Designing a minibinder against a Streptosporangiales ATPase

A tryptophan in a loop beside a set of β-strands is the landmark of this binding site. The target is a histidine kinase-, DNA gyrase B-, and HSP90-like ATPase from Streptosporangiales, possibly a single domain of that protein. All structures here were modeled, so every effect on binding is a prediction rather than a measurement.

Target sequence: MIGKIANGPASTCGGGLATGSTGGAADGGFAVALRRCLDEWSRRTGIAVETWALPAGEVPLRAARAVPAAIREALTLAGRETAAVSLVSVAVTGGAGGLRMTVSDNGAGLPVDESGPEVMAMRAAFAAVGGTISVRAVPGEGTTVTGVLPPRRPGRRRP

Starting 63-residue minibinder: MTLKELADKLEKAGIKLTPSFSRALRKGKGARISLPQRDEMAVQTAIDLIEQNGLDVEEFLNN

In silico complex, binder last:
């Protein structure tokens, strides 16, 4: 039932974590909030979530905006295959010098609609902060969403 | 080097691994030229952690 159903599991991630800090989460606030959203999604869907790495320290504002938005959409894609997906693995690595986000499920690896709303939304979220998203579905292995925020230019004094 | 050996090496270098990531590396099929998608994610995550800890990736992986 489309249109009448709440946006499913991804809407529990808050659509852009506003965990309250200028420029990023200190002492794991971003990671705690993200883990809470992942745990709630896991509870609601019955799909296990493993977090392989989450930032321990500061997360720049661009990451705090883009990563939760993109994870929400990646979880939505995985949740479409509830009968096939039993595990989602998440890694968010890096920090002020650059960041990688990876969300991988163990589903069927069905072709992904590159023009679908989820892929377009996650690409827009990363593009808005200078990053990129790739989505790779491998039949029999699952689907992996990768987001990369390149480092800001090293050596710049300011703008 | 196998993914198990990579996990051991990361820990010896003082890089903290989450329990689920340590498990993912230790269950991996090893360092083959072509890896399953999940093992590729594990290798990339390990590389990112090496860099986060200020180490040279090529030097770390080749020793």
């Amino acid at each position: 039932m489309i249109g009448k159903i709440a946006n499913g599991p991804a809407s529990t991630c808050g659509g852009g974590l506003a965990t309250g800090s200028t420029g990023g989460a200190a002492d794991g606030g971003f990671a705690v909030a993200l883990r809470r959203c992942l745990d709630e999604w896991s509870r609601r869907t019955g799909i296990a979530v493993e977090t392989w790495a989450l930032p321990a320290g500061e997360v720049p504002l661009r990451a705090a905006r883009a990563v939760p938005a993109a994870i929400r959409e990646a979880l939505t894609l995985a949740g479409r295959e509830t009968a096939a997906v039993s595990l989602v693995s998440v890694a968010v690595t890096g920090g002020a010098g650059g960041l990688r986000m990876t969300v991988s499920d163990n589903g069927a690896g069905l072709p992904v609609d590159e023009s679908g709303p989820e892929v377009m939304a996650m690409r827009a979220a990363f593009a808005a902060v200078g990053g990129t998203i790739s989505v790779r579905a491998v039949p029999g292995e699952g689907t992996t969403v990768t987001g990369v925020l390149p480092p800001r230019r090293p050596g710049r004094r300011r703008p | 080097m196998t993914l198990k050996e990579l996990a051991d090496k990361l820990e010896k270098a003082g890089i903290k691994l989450t329990p689920s990531f340590s498990r993912a590396l230790r269950k991996g099929k090893g360092a083959r030229i072509s890896l399953p998608q999940r093992d590729e994610m594990a290798v990339q995550t390990a590389i990112d952690l090496i860099e986060q800890n200020g180490l040279d990736v090529e030097e770390f992986l080749n020793n």

The binder surrounded that tryptophan, target W52, with T18 from a loop, F21 and A24 from helix 2, and R38, M41 and A42 from helix 3. Helix 3 also ran across the target's strands. Each step was made on the best design so far and compared with it. Mutations always refer to the binder, which has its own position 52.

Step 1. P36N ranked better and became the best design so far. This loop residue only grazed target E141, as proline or asparagine, and binder Q37 actually lost its packing against target E141 and T144. The contacts did not explain the gain, though removing proline may have eased the backbone leading into helix 3.

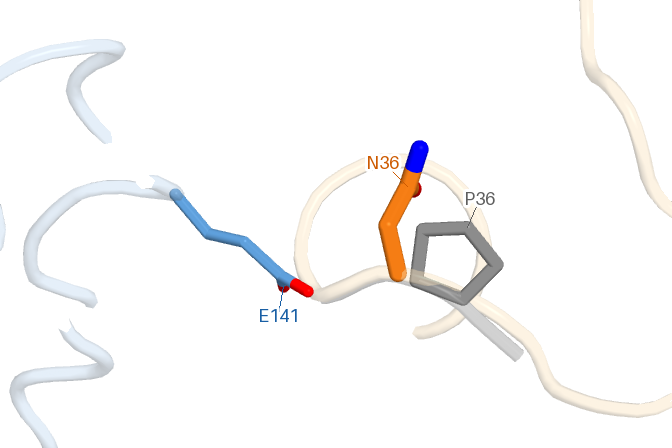
P36N near target E141, with the old side chain gray, the new one orange and target residues blue. Dashes in these pictures mark polar contacts in a single prediction; some don't hold up in repeat predictions, and the text doesn't count them.

Step 2. T18S+A42F was predicted to weaken binding greatly. Serine kept the threonine's hydrogen bonds to the backbone of target T51 and W52 but, lacking a methyl group, stopped packing on W52. Phenylalanine touched W52 as alanine had, yet may have been too bulky. This step alone could not separate the two effects.

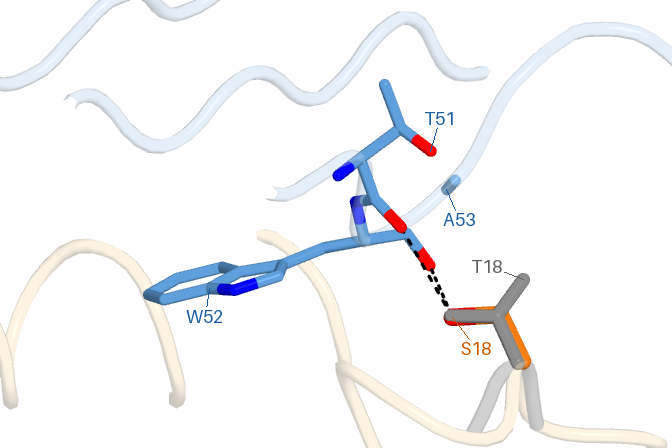
T18S beside target T51, W52 and A53.

Step 3. F21L ranked far worse. The phenylalanine had rested against target W52, and with leucine the binder could no longer be placed reliably on the target. Leucine is also hydrophobic, so the loss suggested that the flat aromatic ring mattered.

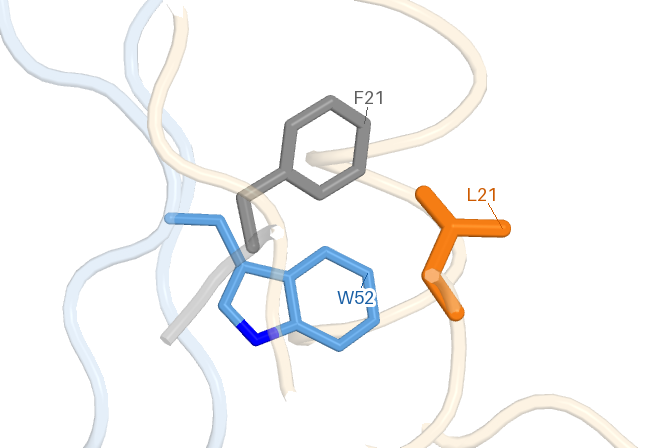
F21L, overlaid on the earlier design's pose, beside target W52.

Step 4. F21V+Q44Y was expected to reduce affinity. Valine still touched target W52, and tyrosine lay against target R100 as glutamine had. Binder S20 gained contact with W52, but both it and binder T18 lost hydrogen bonds to the target's T51 backbone, hinting that this edge of the interface had shifted.

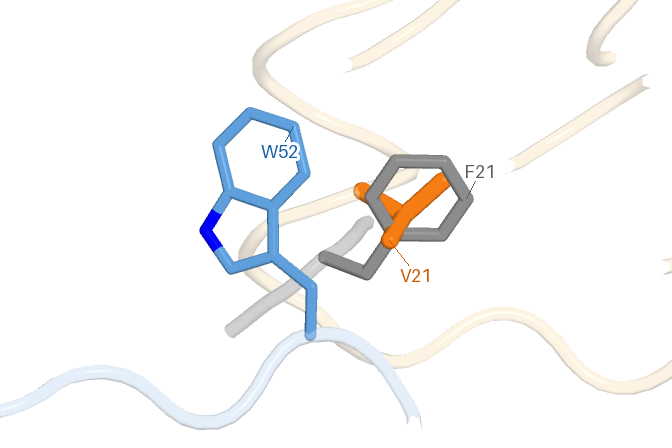
F21V next to target W52.

Step 5. N36D+E40K left the ranking about the same. Aspartate, like asparagine, only brushed target E141. In helix 3, reversing the charge at position 40 broke the salt bridge to target R136 and left lysine without a stable partner. That bridge seemed dispensable, unless the aspartate offset its loss.

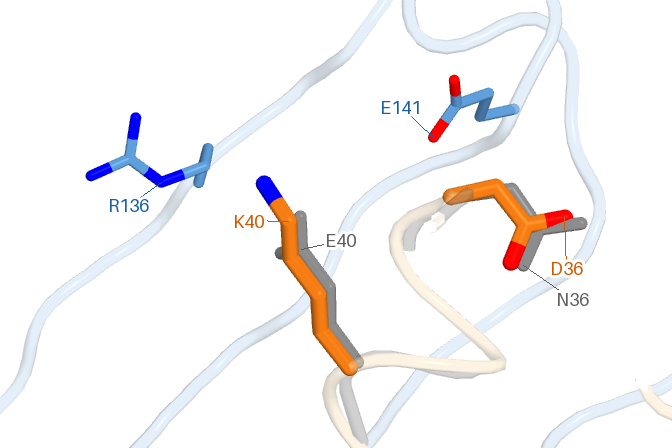
N36D+E40K with target R136 and E141.

Step 6. With Q52E, predicted binding was essentially unchanged, and the mutation was set aside. Glutamate, far along helix 3, kept the glutamine's packing and backbone hydrogen bond at target G94 and added contact with target T93. Either side chain can accept a hydrogen bond, which may explain the tolerance.

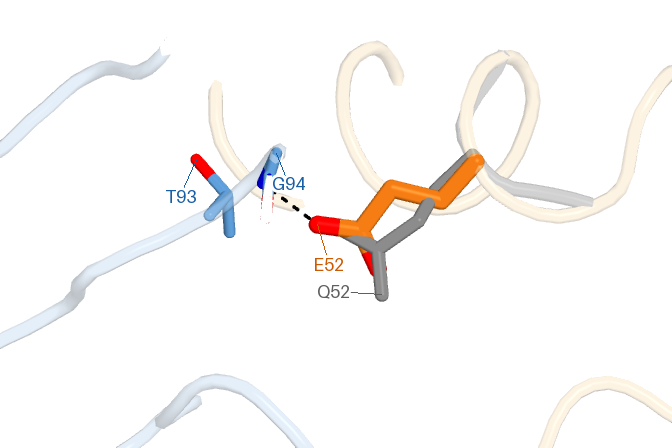
Q52E beside target T93 and G94.

Step 7. F21W was predicted to weaken binding. The larger ring still packed on target W52, but binder T18 lost its hydrogen bond to that residue's backbone, and binder S20 lost its bond to target T51. With both smaller and larger replacements faring poorly, the position appeared to need phenylalanine's particular shape.

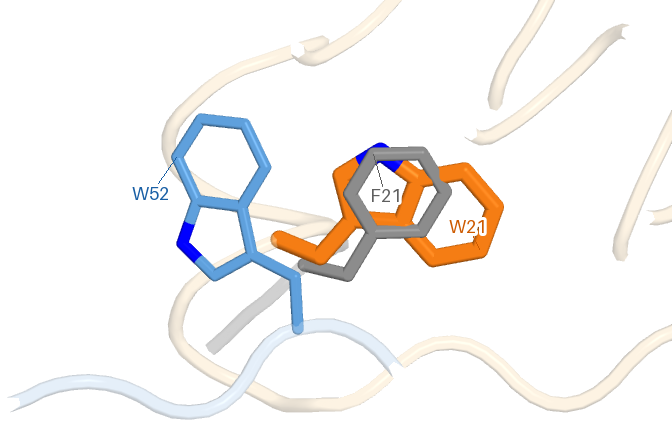
F21W against target W52.

Step 8. T18S on its own ranked about the same. The hydroxyl again held the backbone of target T51 and W52, while the packing on W52 disappeared. The methyl group therefore seemed to add little, which pointed to A42F as the likely cause of the large loss in step 2.

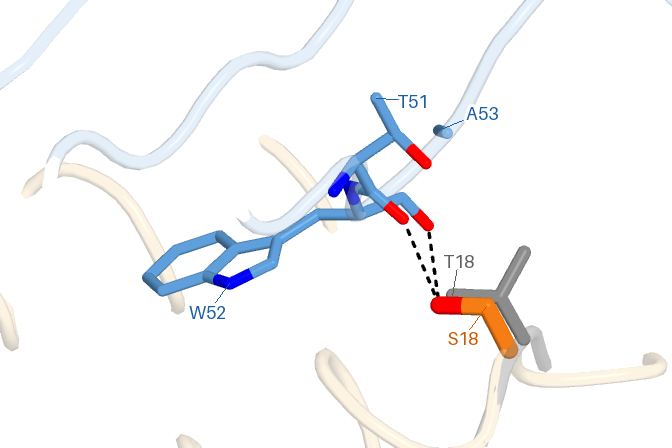
T18S with target T51, W52 and A53.

Step 9. M41V made little difference to expected affinity. Methionine had spread from helix 3 over target W52, S89, V90, A91 and T102. The shorter valine kept W52 and T102 and picked up T144, so a compact hydrophobic side chain apparently covered enough of this surface.

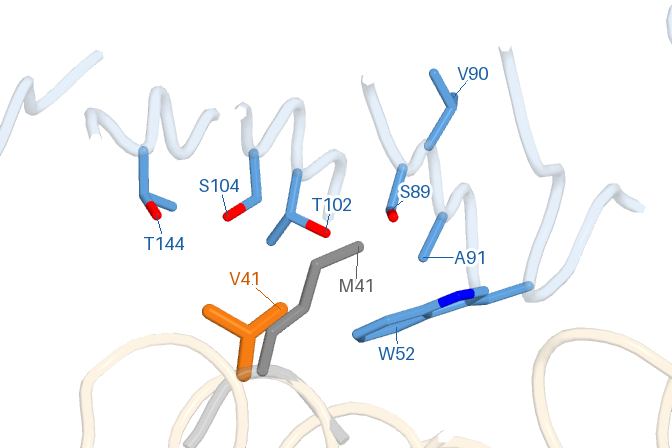
M41V among target W52, S89, V90, A91, T102 and T144.

Step 10. D48S ranked worse. Serine preserved the hydrogen bond and packing with target T93 but could not replace the aspartate's salt bridge to target R100. Binder Q44 also lost contact with R100, and binder M41 with target A91, although binder L49 now touched T93. The negative charge probably helped secure this stretch of helix 3.

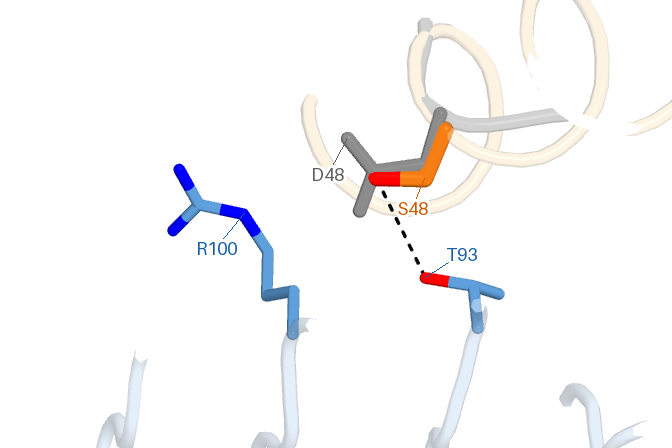
D48S near target T93 and R100.

Step 11. F21E+Q37E was expected to reduce affinity sharply, and the model gave no trustworthy binding arrangement. Phenylalanine had packed on target W52, while glutamine had hydrogen-bonded to target T144 and the G142 backbone. A charge against the tryptophan and another near acidic target E141 could both be costly, so neither mutation could be singled out.

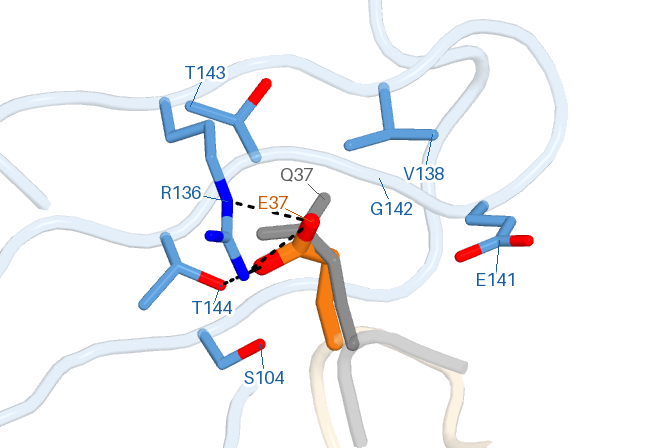
Q37E among target R136, V138, E141, G142 and T144.

Step 12. Q44Y alone was predicted to weaken binding. Tyrosine packed on target R100 just as glutamine had, so the contacts offered no clear reason. Aromatic rings often stack well on arginine, but that brought no net benefit here. It also meant that step 4's loss could not be pinned on F21V alone.

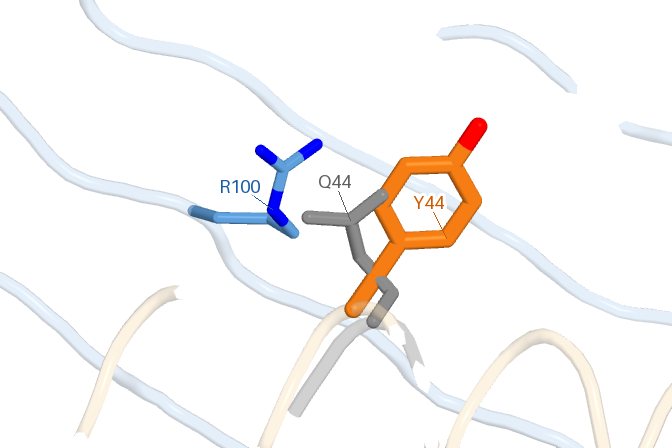
Q44Y beside target R100.

Step 13. Q37R+A42L ranked worse. Arginine kept the hydrogen bond to target T144 and traded the one to G142 for bonds to S104 and the D105 and E141 backbones. Binder M41 also gained contact with target S104, and leucine took over alanine's contact with target W52. The richer network did not pay off, perhaps because leucine crowded the tryptophan, though neither mutation was tested alone.

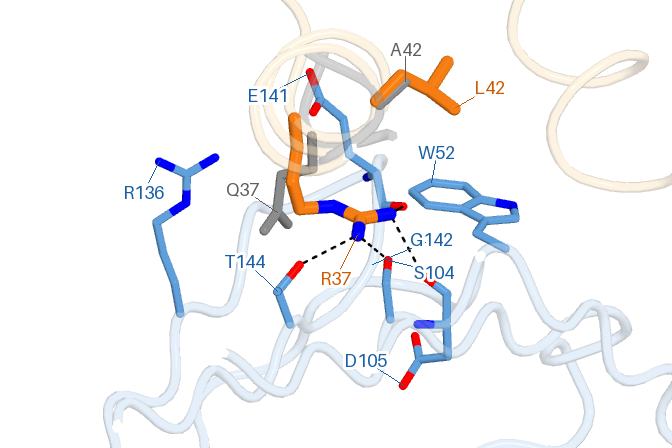
Q37R+A42L with target W52, S104, D105, E141, G142 and T144.

Step 14. Expected affinity fell with Q37N+R38N. At position 37, asparagine hydrogen-bonded to target R136 instead of T144. At position 38, it still touched target W52 but lost arginine's salt bridge to target E50 and hydrogen bond to target S89. Losing that long, charged side chain was a plausible cause, but the change at 37 may have contributed.

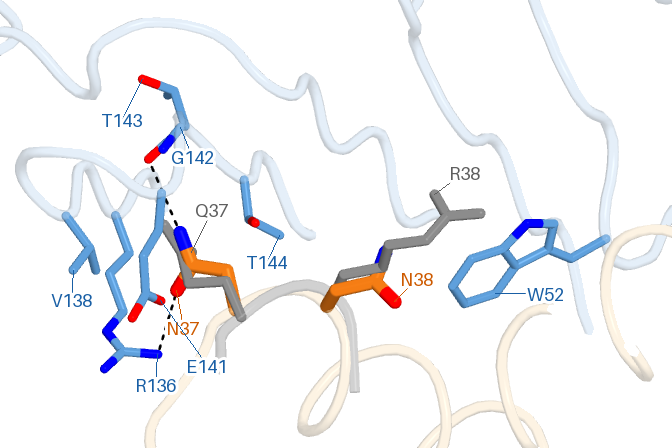
Q37N+R38N near target W52, R136, V138, E141, G142 and T144.

Step 15. Q52T ranked about level with the best design so far. Threonine still packed on target G94 but dropped the glutamine's hydrogen bond to its backbone, suggesting that this bond contributed little.

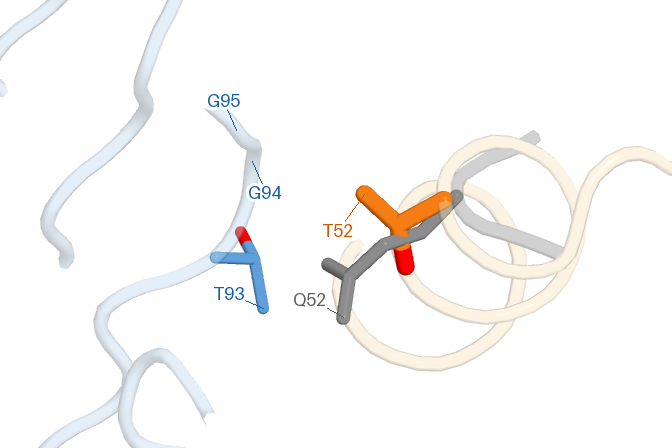
Q52T beside target T93, G94 and G95.

Step 16. A42V was predicted to weaken binding. Valine packed on target W52, as alanine did. Every enlargement at position 42 had now appeared in a poorer design, and this isolated case suggested little spare room against the tryptophan. Valine's weaker preference for helices may also have counted.

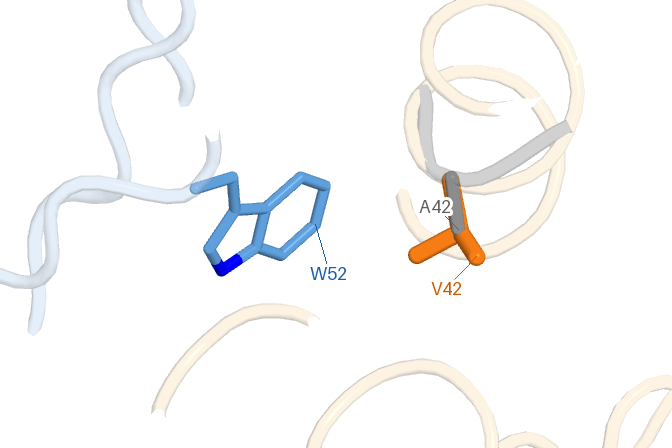
A42V against target W52.

Step 17. S34P+Q52E ranked far better and became the best design so far. Neither serine nor proline at loop position 34 held a lasting contact with the target, and glutamate met target G94 much as glutamine had. Because Q52E alone had been neutral, the gain probably came from the proline or from the combination. Proline may have stiffened the loop before helix 3, but the contacts could not show this.

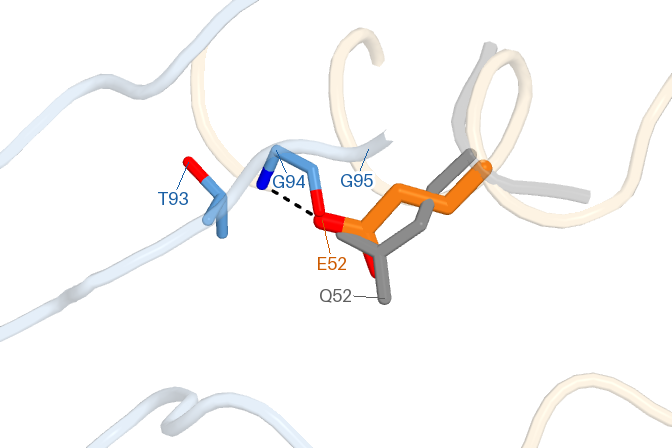
Q52E with target T93, G94 and G95.

Step 18. F21V+Q44M was expected to reduce affinity greatly. Valine stayed on target W52, while methionine made only glancing contact with target R100, where glutamine had packed. As in step 4, binder S20 gained contact with W52 and lost its hydrogen bond to target T51. That recurring shift implicated F21V, although Q44M may have shared the cost.

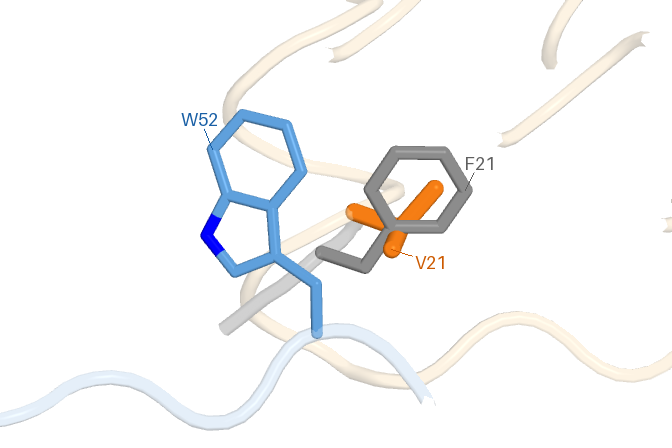
F21V beside target W52.

Step 19. S20E had no appreciable effect on predicted binding. Glutamate, in helix 2, stayed against target E50 but lost the serine's hydrogen bond to the target's T51 backbone. Losing that bond therefore seemed insufficient by itself to explain the poor results at position 21.

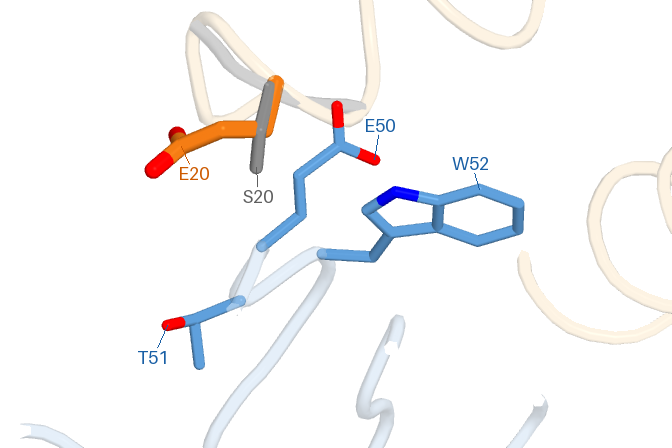
S20E near target E50, T51 and W52.

The best design overall came from step 17. It carried S34P+P36N+Q52E and ranked far better than the start. Its confidently modeled interface retained most of the original contacts and included a salt bridge from binder R23 to target E50.

Final sequence: MTLKELADKLEKAGIKLTPSFSRALRKGKGARIPLNQRDEMAVQTAIDLIEENGLDVEEFLNN

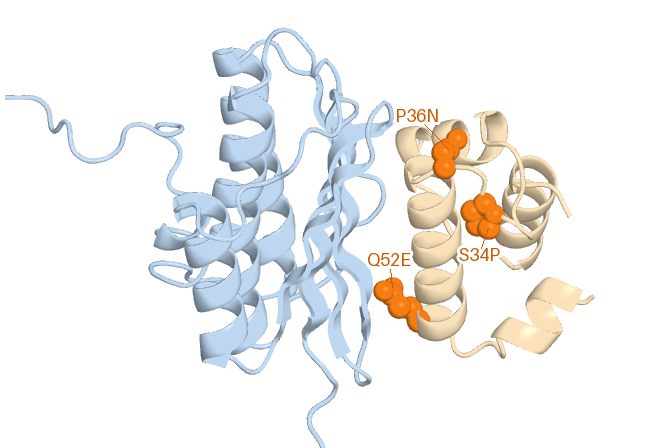
The final complex, with the target pale blue, the binder pale orange and side chains that differ from the start as orange spheres.

For this target, the predictions favor a close fit around its W52: phenylalanine at binder position 21, a small alanine at 42, and a hydrophobic side chain such as methionine or valine at 41. Threonine or serine at 18 supplies a hydroxyl for the neighboring target backbone.

Across the strands, they favor an acidic D48 facing target R100, with Q44 alongside. They also support keeping Q37 for target G142 and T144, and R38 for target E50 and S89, although these two were changed only in paired mutations. Binder positions 20 and 52, and probably 40, were more forgiving.

The changes to avoid are replacing F21, enlarging A42, putting tyrosine at 44 and removing the charge at 48. Both improvements involved the loop before helix 3, which made almost no contact with the target, so the predictions favor P34 and N36 there, most likely for the way they shape the binder itself.